Designing a minibinder for a transposase zinc-ribbon domain protein

The binder covers a surface of helices and loops toward the C-terminal end of its target, a transposase zinc-ribbon domain-containing protein from Desulfovibrionaceae. Hydrophobic side chains lie there beside a run of acidic ones. All structures and outcomes here are computed predictions, and none has been checked by experiment.

Target sequence: MAFYFAPREARTTLSCPECGAPLDIRRTCHEAYMQCSSCRRTFKLNQFISRMDDVMEEFLERLYADRV

Starting binder, 88 residues: SRVDLEHYTKEEIQIVLYLLRRRAKRYGEPGLAEEADIFLRRLDRLYKREDSRAFRRDRRHLVREIEEFIEIAMEVLERAEERRRAQQ

Predicted starting complex, target first:
């Protein structure tokens, strides 16, 4: 069933603050972070939350579904 | 359902409030979005004094207020979403 497999990463519309390349949102078990698709630097999610796009929202809703 | 944020980090609480704010705006509840913004600002101010002796007590109090807000807001938003589905 396709519903058993949530993606562990998704391409957002946000840009890497270091190099300008697209940022991916990624997750571990219970934690999400941003990673640059080019330079591979990772960033805490907090600096991007105020600029959340629809991809980030959907991704995070799946992580926190029982709370919102 | 009961909301429990006691073990959440500041960042995790922020995520929940931002998700709620976006949902509130989407479903025509700007008052809930405004309240979420107020809690976000209070959370930021609290964590600026994370070293204070009163931090743990004040955090517990603020988190309980946020939990209560989220529970009420989720009920309001569920009803707003149901109304929109019934109109389609």
């Amino acid at each position: 069933m396709a519903f058993y497999f949530a993606p562990r990463e998704a391409r957002t519309t946000l840009s890497c603050p270091e190099c300008g390349a697209p940022l991916d949102i990624r997750r571990t078990c219970h934690e999400a972070y941003m990673q640059c698709s080019s330079c591979r630097r990772t960033f805490k999610l907090n600096q991007f939350i105020s600029r959340m796009d629809d991809v980030m929202e959907e991704f995070l809703e799946r992580l926190y579904a029982d709370r919102v | 359902s009961r909301v429990d944020l006691e073990h959440y980090t500041k960042e995790e609480i922020q995520i929940v409030l931002y998700l709620l704010r976006r949902r509130a705006k989407r479903y025509g509840e700007p008052g809930l979005a405004e309240e979420a913004d107020i809690f976000l600002r209070r959370l930021d101010r609290l964590y600026k004094r994370e070293d204070s002796r009163a931090f743990r007590r004040d955090r517990r109090h603020l988190v309980r207020e946020i939990e209560e807000f989220i529970e009420i807001a989720m009920e309001v938003l569920e009803r707003a979403e149901e109304r929109r589905r019934a109109q389609q």

At the start, the binder's first helix makes most of the contacts. Its I15 rests against target L45, I49, L60 and Y64, its Y18 against target I49 and S50, and its L19 against target M52, E57, L60 and E61. Binder R22 forms salt bridges with target D54 and E57, and binder R26 also pairs with that E57. Binder E11 meets target N46, while M74, on the binder's third helix, meets target V68. Every change below is made to the binder, starting from the best design so far.

Design 1. Would E11R+R26V outcompete the starting design for the target? Result: No, it is predicted to lose. Binder E11 gives up its place beside target N46 to an opposite charge, and valine cannot reproduce the salt bridge from binder R26 to target E57. The variant cannot be placed reliably on the target, so either change could be responsible.

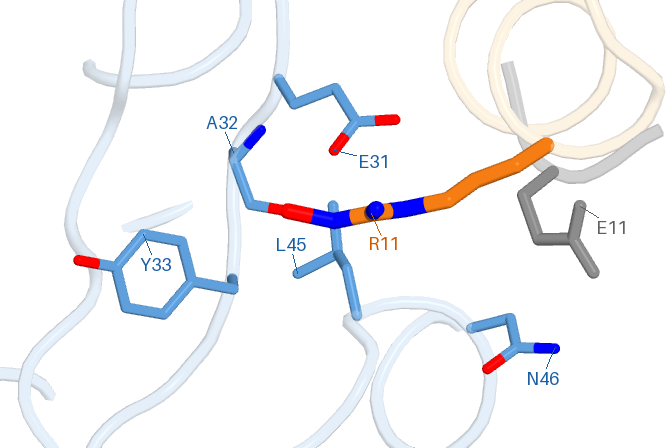
E11R near target E31, L45 and N46, with the old side chain in gray, the new one in orange and target residues in blue. The close-ups each come from a single predicted structure, whose polar contacts are dashed; the text goes by what most predictions agree on, which may be fewer bonds.

Design 2. Is E12K+R26Q better, worse or the same as the starting design for binding? Result: Worse, as modelled. Binder E12 only grazes target Y64, whereas binder R26 pairs with target E57. The new contacts are uncertain, but glutamine has no charge, so losing that salt bridge is a plausible cause.

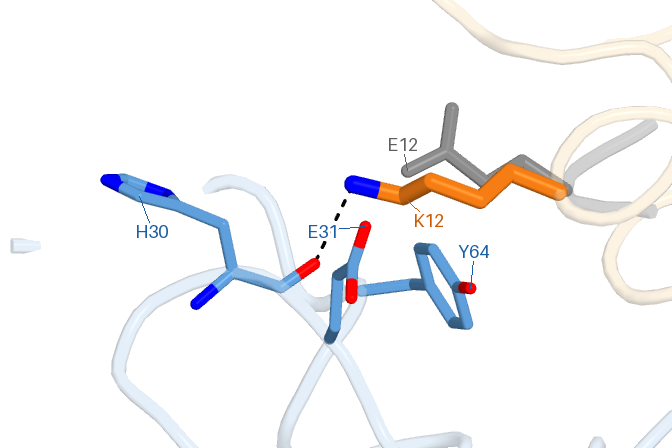
E12K with target H30, E31 and Y64.

Design 3. Does E12K+M74Q compromise binding? Result: No, predicted binding is intact, though no better, so the starting design stays. Binder K12 settles against target Y64, but Q74 has less contact with target V68 than methionine does, and binder E11 leaves target N46. Since E12K is tolerated here, R26Q becomes the likelier problem in design 2.

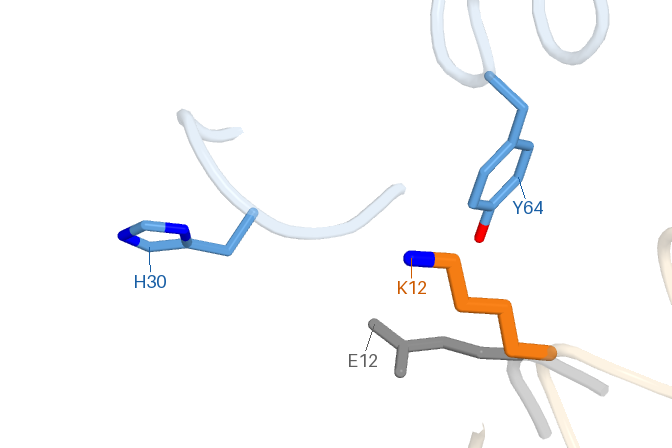
E12K beside target H30 and Y64.

Design 4. Which label fits R2K+L19F: better, worse or tie? Result: Worse, by prediction. Binder R2 lies in a loop with no lasting target contact, while L19 nestles among target M52, E57, L60 and E61. A rigid phenyl ring may fit that space poorly, although there is no dependable model of the complex to confirm it.

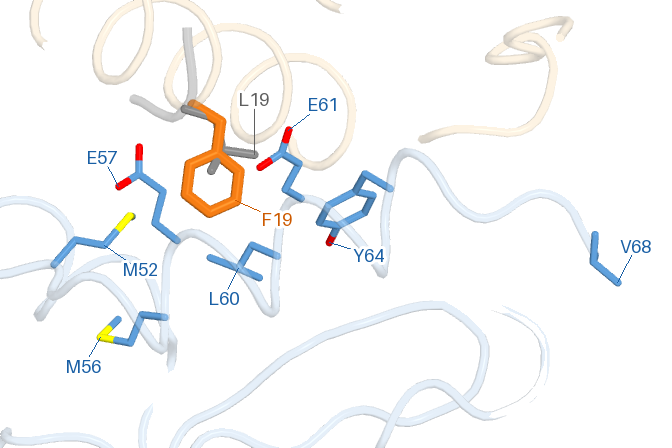
L19F among target M52, E57, L60 and E61.

Design 5. Would Y8L+D51G outcompete the starting design? Result: Plausibly not; they look evenly matched in the prediction, and neither change is kept. Binder loop residue Y8 skims target Y64 and R67. Leucine sits more firmly against that arginine, but binder E11 loses target N46, perhaps cancelling the gain. Binder position 51, in another loop, makes no steady contact either way.

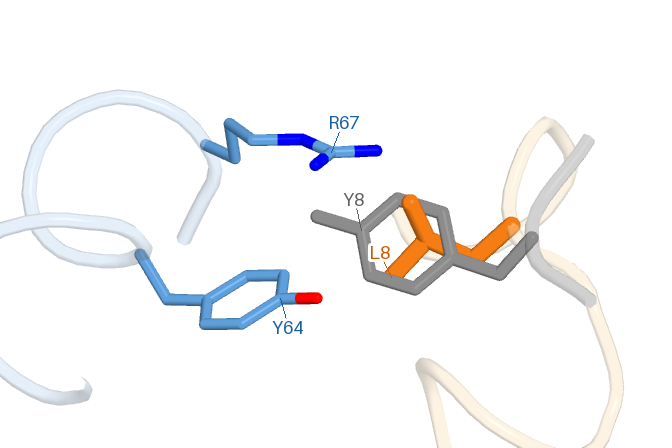
Y8L next to target Y64 and R67.

Design 6. Is I15T+M74K better, worse or the same as the starting design? Result: Better in predicted binding, and both changes carry forward. The smaller T15 keeps contact with target I49, L60 and Y64 but gives up L45. Binder K74 still lies against target V68 and adds a hydrogen bond to the backbone of target D66. Binder V16 now reaches target Y64 and R67, and binder L19 trades target E61 for Y64. A reseated helix or the new hydrogen bond could explain the gain.

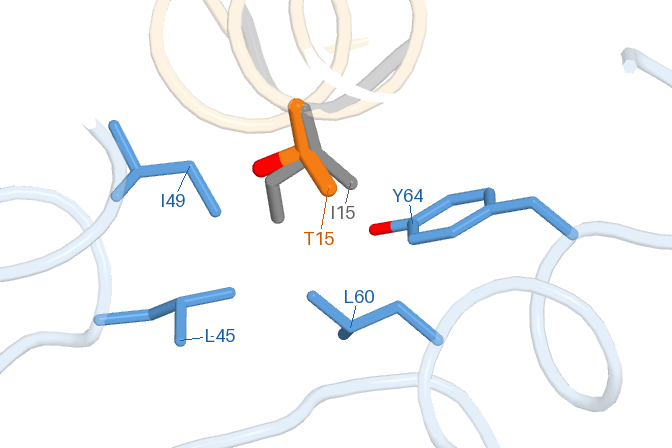
I15T among target L45, I49, L60 and Y64.

Design 7. Does T15Y+R22E compromise binding relative to design 6? Result: Yes, predicted binding is severely compromised, and no trustworthy arrangement emerges. Binder R22 hydrogen-bonds to the backbone of target M52 and pairs with target D54 and E57, acids that would probably repel a glutamate. Tyrosine may also crowd the space binder T15 occupies against target I49, L60 and Y64.

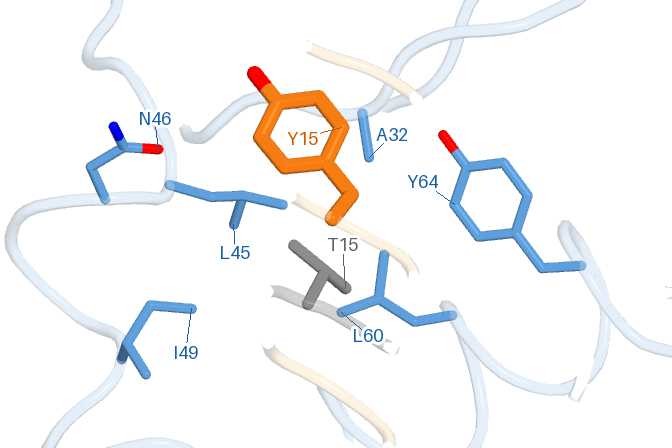
T15Y with target L45, I49, L60 and Y64.

Design 8. Should R23E+R26E be tagged better, worse or tie? Result: Worse, by a large predicted margin. On the binder's first helix, R23 brushes target E57 and V68, and R26 forms its salt bridge with that E57. The variant's placement is unresolved, but reversing both charges likely sets acid against acid.

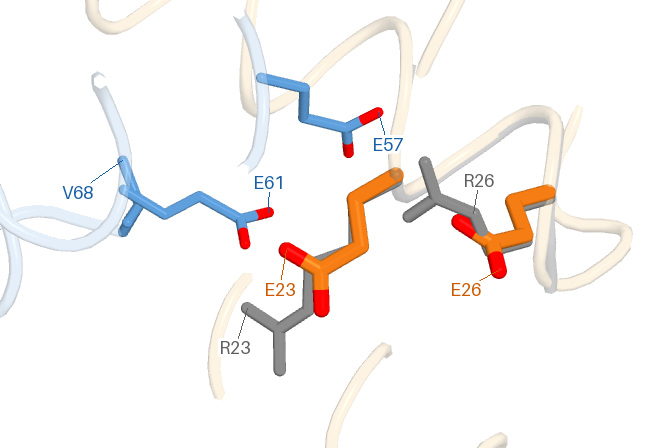
R23E+R26E laid onto the earlier design's pose, with target E57, E61 and V68.

Design 9. Would T15G+I70V outcompete the best design so far? Result: No, it is expected to lose heavily, and its contacts cannot be assigned. Glycine removes the side chain facing target I49, L60 and Y64 and tends to destabilize helices. That seems more damaging than trimming I70, a third-helix binder residue that scarcely reaches target R67, but the changes are not tested separately.

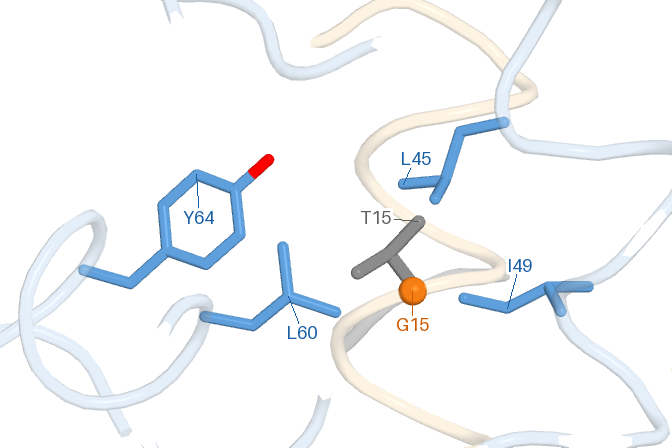
T15G facing target L45, I49, L60 and Y64.

Design 10. Is Y8F+E12D better, worse or the same as the best design so far? Result: Better, as computed, and both changes are kept. Binder F8 loses the tyrosine's hydrogen bond to target R67 but lies against target Y64, R67 and now V68. Where binder E12 only skims target H30 and Y64, the shorter D12 hydrogen-bonds to that tyrosine and forms a salt bridge with target R67. Aspartate may thus take over the polar role of the lost hydroxyl. Among other shifts, binder K74 gains a hydrogen bond to the backbone of target V68.

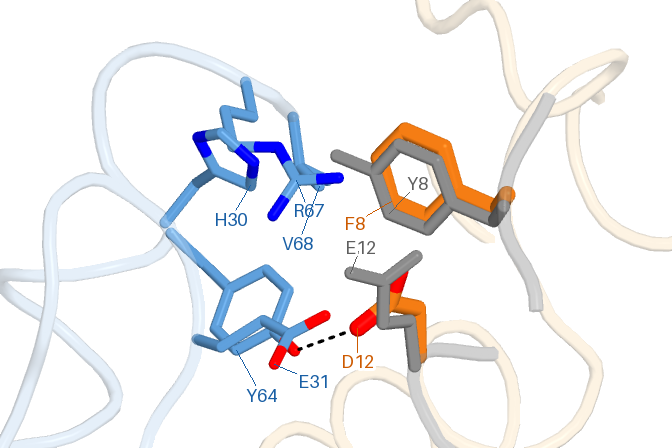
Y8F+E12D with target H30, Y64, R67 and V68.

Design 11. Does E6S+T15V+K25I+F39L compromise binding relative to design 10? Result: It does not; it strengthens predicted binding, and the whole set carries forward. Binder V15 touches the same target I49, L60 and Y64 as threonine, with a methyl in place of the hydroxyl, which plausibly suits these hydrophobic neighbours. Binder E11 gains a hydrogen bond to the backbone of target N46. Binder positions 6, 25 and 39 make no lasting target contact, though they could contribute through the fold.

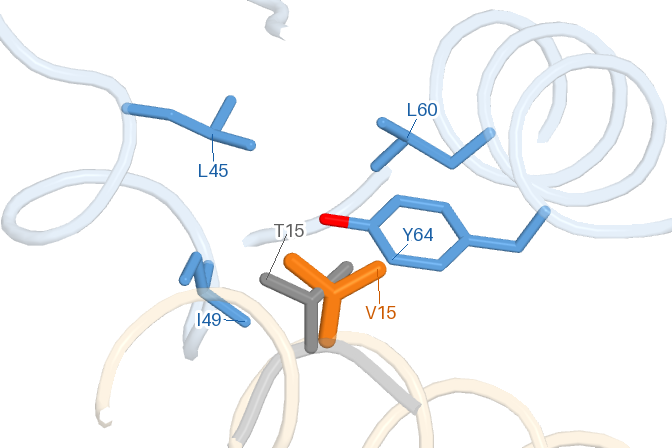
T15V among target L45, I49, L60 and Y64.

Design 12. Against design 11, is E11L+V15Y+L19R+R22N better, worse or a tie? Result: Far worse in the prediction, with no reliable bound structure. Asparagine cannot keep the salt bridges from binder R22 to target D54 and E57, R19 brings charge toward target M52 and L60, and Y15 adds bulk by target I49. Binder E11, the partner of target N46, is replaced too. Any of these could hurt.

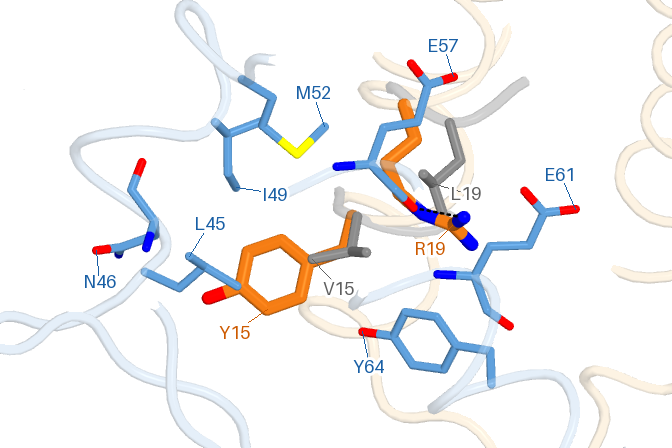
V15Y+L19R with target I49, M52, E57, E61 and Y64.

Design 13. Would Q14Y+V16I+L19W+R23N outcompete the best design so far? Result: No, it is predicted to fall far behind. Binder Q14 and R23 touch the target only lightly, but V16 sits against target Y64 and V68, and L19 against target M52, E57, L60 and E61. Enlarging these close-fitting residues, especially to tryptophan, may keep the helix from seating, though the new geometry is uncertain.

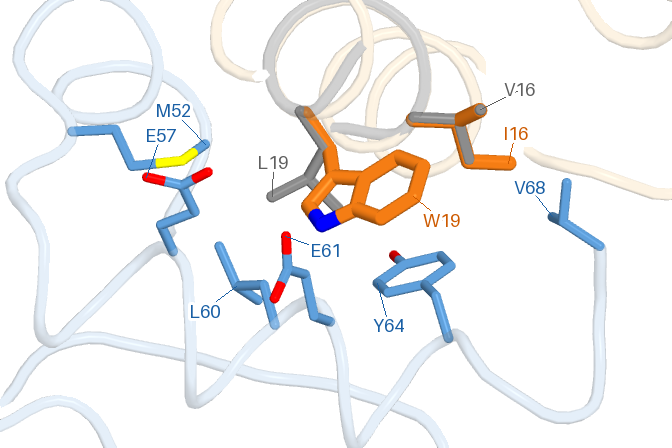
L19W+V16I laid onto the earlier design's pose, with target M52, L60, Y64 and V68.

Design 14. Is F8L+L20I better, worse or the same as the best design so far? Result: Worse, as modelled. Binder F8 spans target Y64, R67 and V68, whereas leucine just grazes the arginine. Binder position 20 has no steady target contact before or after, so the lost ring is the likelier cause. Leucine may be tolerated in design 5 because the tyrosine it replaces there has little contact to lose.

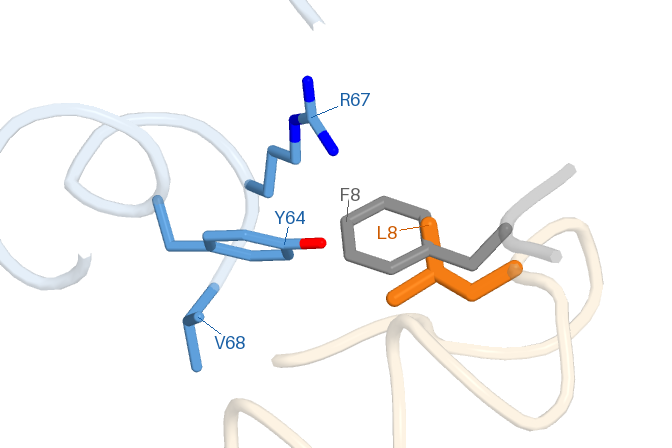
F8L beside target Y64, R67 and V68.

Design 15. Does L5R+E11R compromise binding? Result: No, computed binding is about the same, and design 11 stays. Binder R11 remains against target N46 and exchanges the backbone hydrogen bond there for a salt bridge with target E31. Binder loop residues 5 and 8 lose touch with target V68 while binder L19 and K74 close in on it. This tolerance of R11 points to R26V as the trouble in design 1, though the background differs.

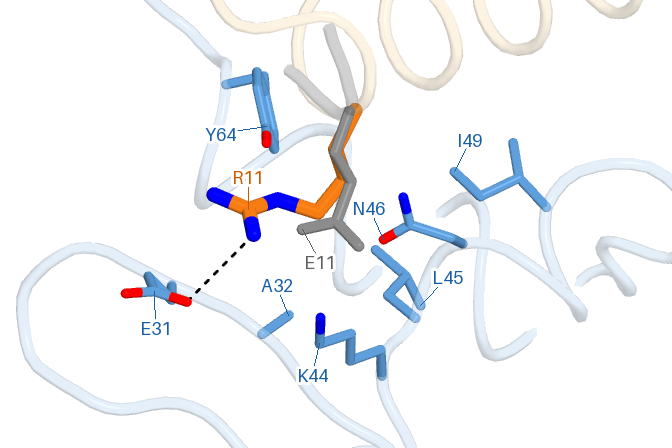
E11R near target E31, K44, L45 and N46.

Design 16. Which tag suits F8T+K74R: better, worse or tie? Result: Worse, by prediction. The small, polar T8 holds none of the ring's contacts with target Y64, R67 and V68, and binder E11 comes away from target N46. Binder R74 has more contact with target V68 than lysine does, apparently too little to compensate.

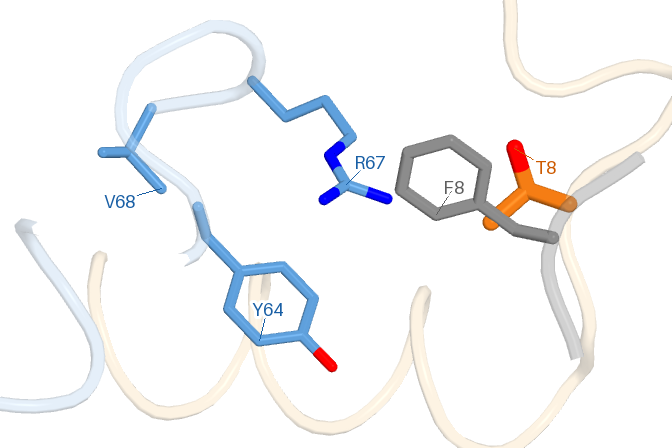
F8T with target Y64, R67 and V68.

Design 17. Would V16A+R23M+R26V+I70E outcompete the best design so far? Result: No, it is expected to lose by a wide margin, and its position on the target is unclear. Alanine offers less surface to target Y64 and V68, and binder E70 puts a charge near that valine. Replacing binder R23 and R26 removes positive charge beside target E57, including the R26 salt bridge. The blame cannot be apportioned.

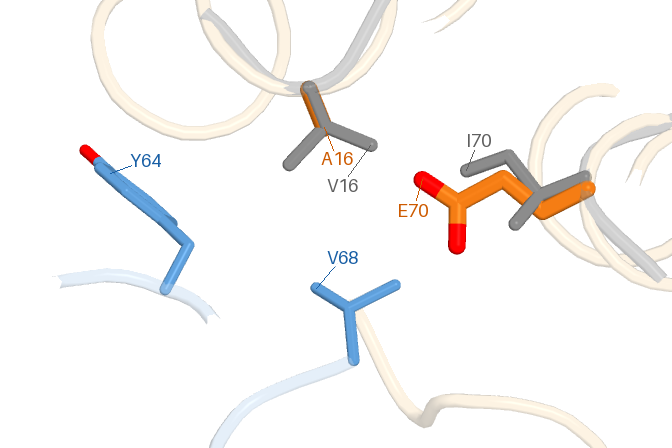
V16A+I70E laid onto the earlier design's pose, with target Y64 and V68.

Design 18. Is K10E+K48A better, worse or the same as the best design so far? Result: Better in predicted binding, and both changes are kept. Binder positions 10 and 48, on the first and second helices, make no lasting target contact before or after. The contacts do not explain this gain.

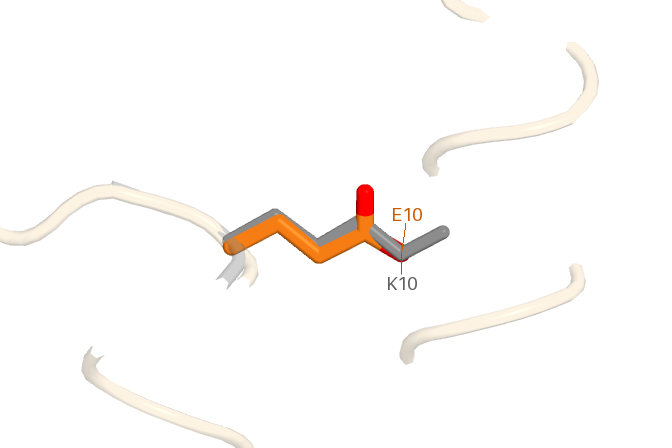
K10E, with no target residue close enough to be drawn.

Design 19. Does F8Y+R22H compromise binding relative to design 18? Result: Yes, modelled binding is greatly compromised. Binder H22 keeps the hydrogen bond to the backbone of target M52 and makes one to target D54, but the salt bridges to target D54 and E57 disappear. Binder Y8 retains only target R67, and binder E11 and V15 also lose contacts. A new salt bridge from binder R26 to target E58 does not rescue the design. The missing charge probably matters, although F8Y may share responsibility.

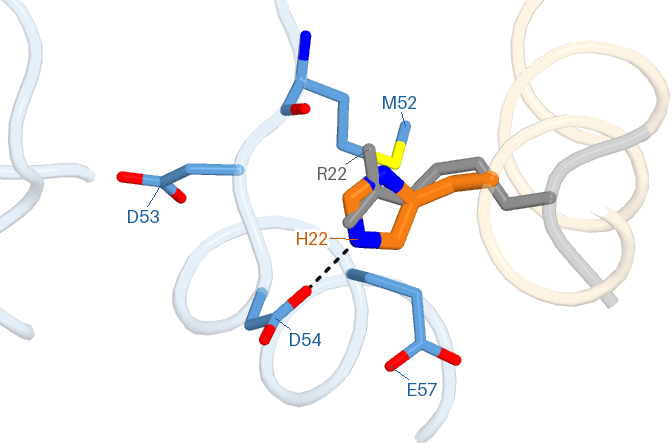
R22H with target M52, D53, D54 and E57.

The best design overall is design 18, which is predicted to bind far better than the start and has a confidently modelled interface. It carries E6S+Y8F+K10E+E12D+I15V+K25I+F39L+K48A+M74K.

Final sequence: SRVDLSHFTEEDIQVVLYLLRRRAIRYGEPGLAEEADILLRRLDRLYAREDSRAFRRDRRHLVREIEEFIEIAKEVLERAEERRRAQQ

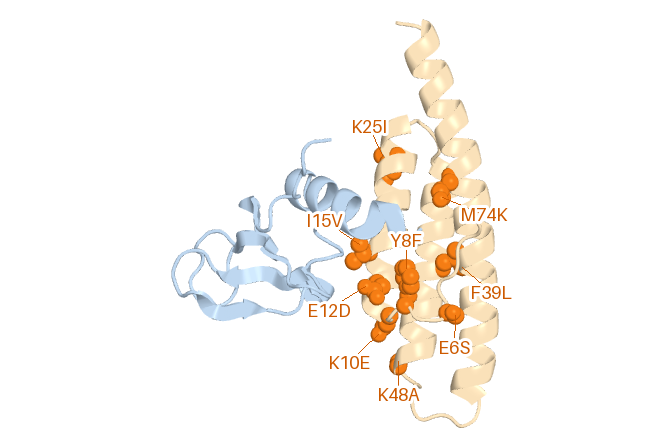
The whole final complex, with the target in pale blue, the binder in pale orange and side chains that differ from the start as orange spheres.

The predictions favor a binder helix with a compact hydrophobic centre and charged partners on either side. In the centre, binder V15, V16, Y18 and L19 together cover target I49, M52, L60, Y64 and V68. On one side, arginines at binder positions 22 and 26 meet the acidic patch of target D54 and E57. On the other, binder F8 and D12 engage target Y64 and R67, with a ring for surface contact and a short acid for polar bonds. Binder K74 reaches the backbone at the target's C terminus, and binder position 11 appears to accept glutamate or arginine.

The predictions disfavor neutral or acidic replacements at binder positions 22 and 26, glycine or tyrosine at 15, aromatic residues or arginine at 19, and smaller side chains in place of F8. Because every design combines changes, each of these preferences remains an inference.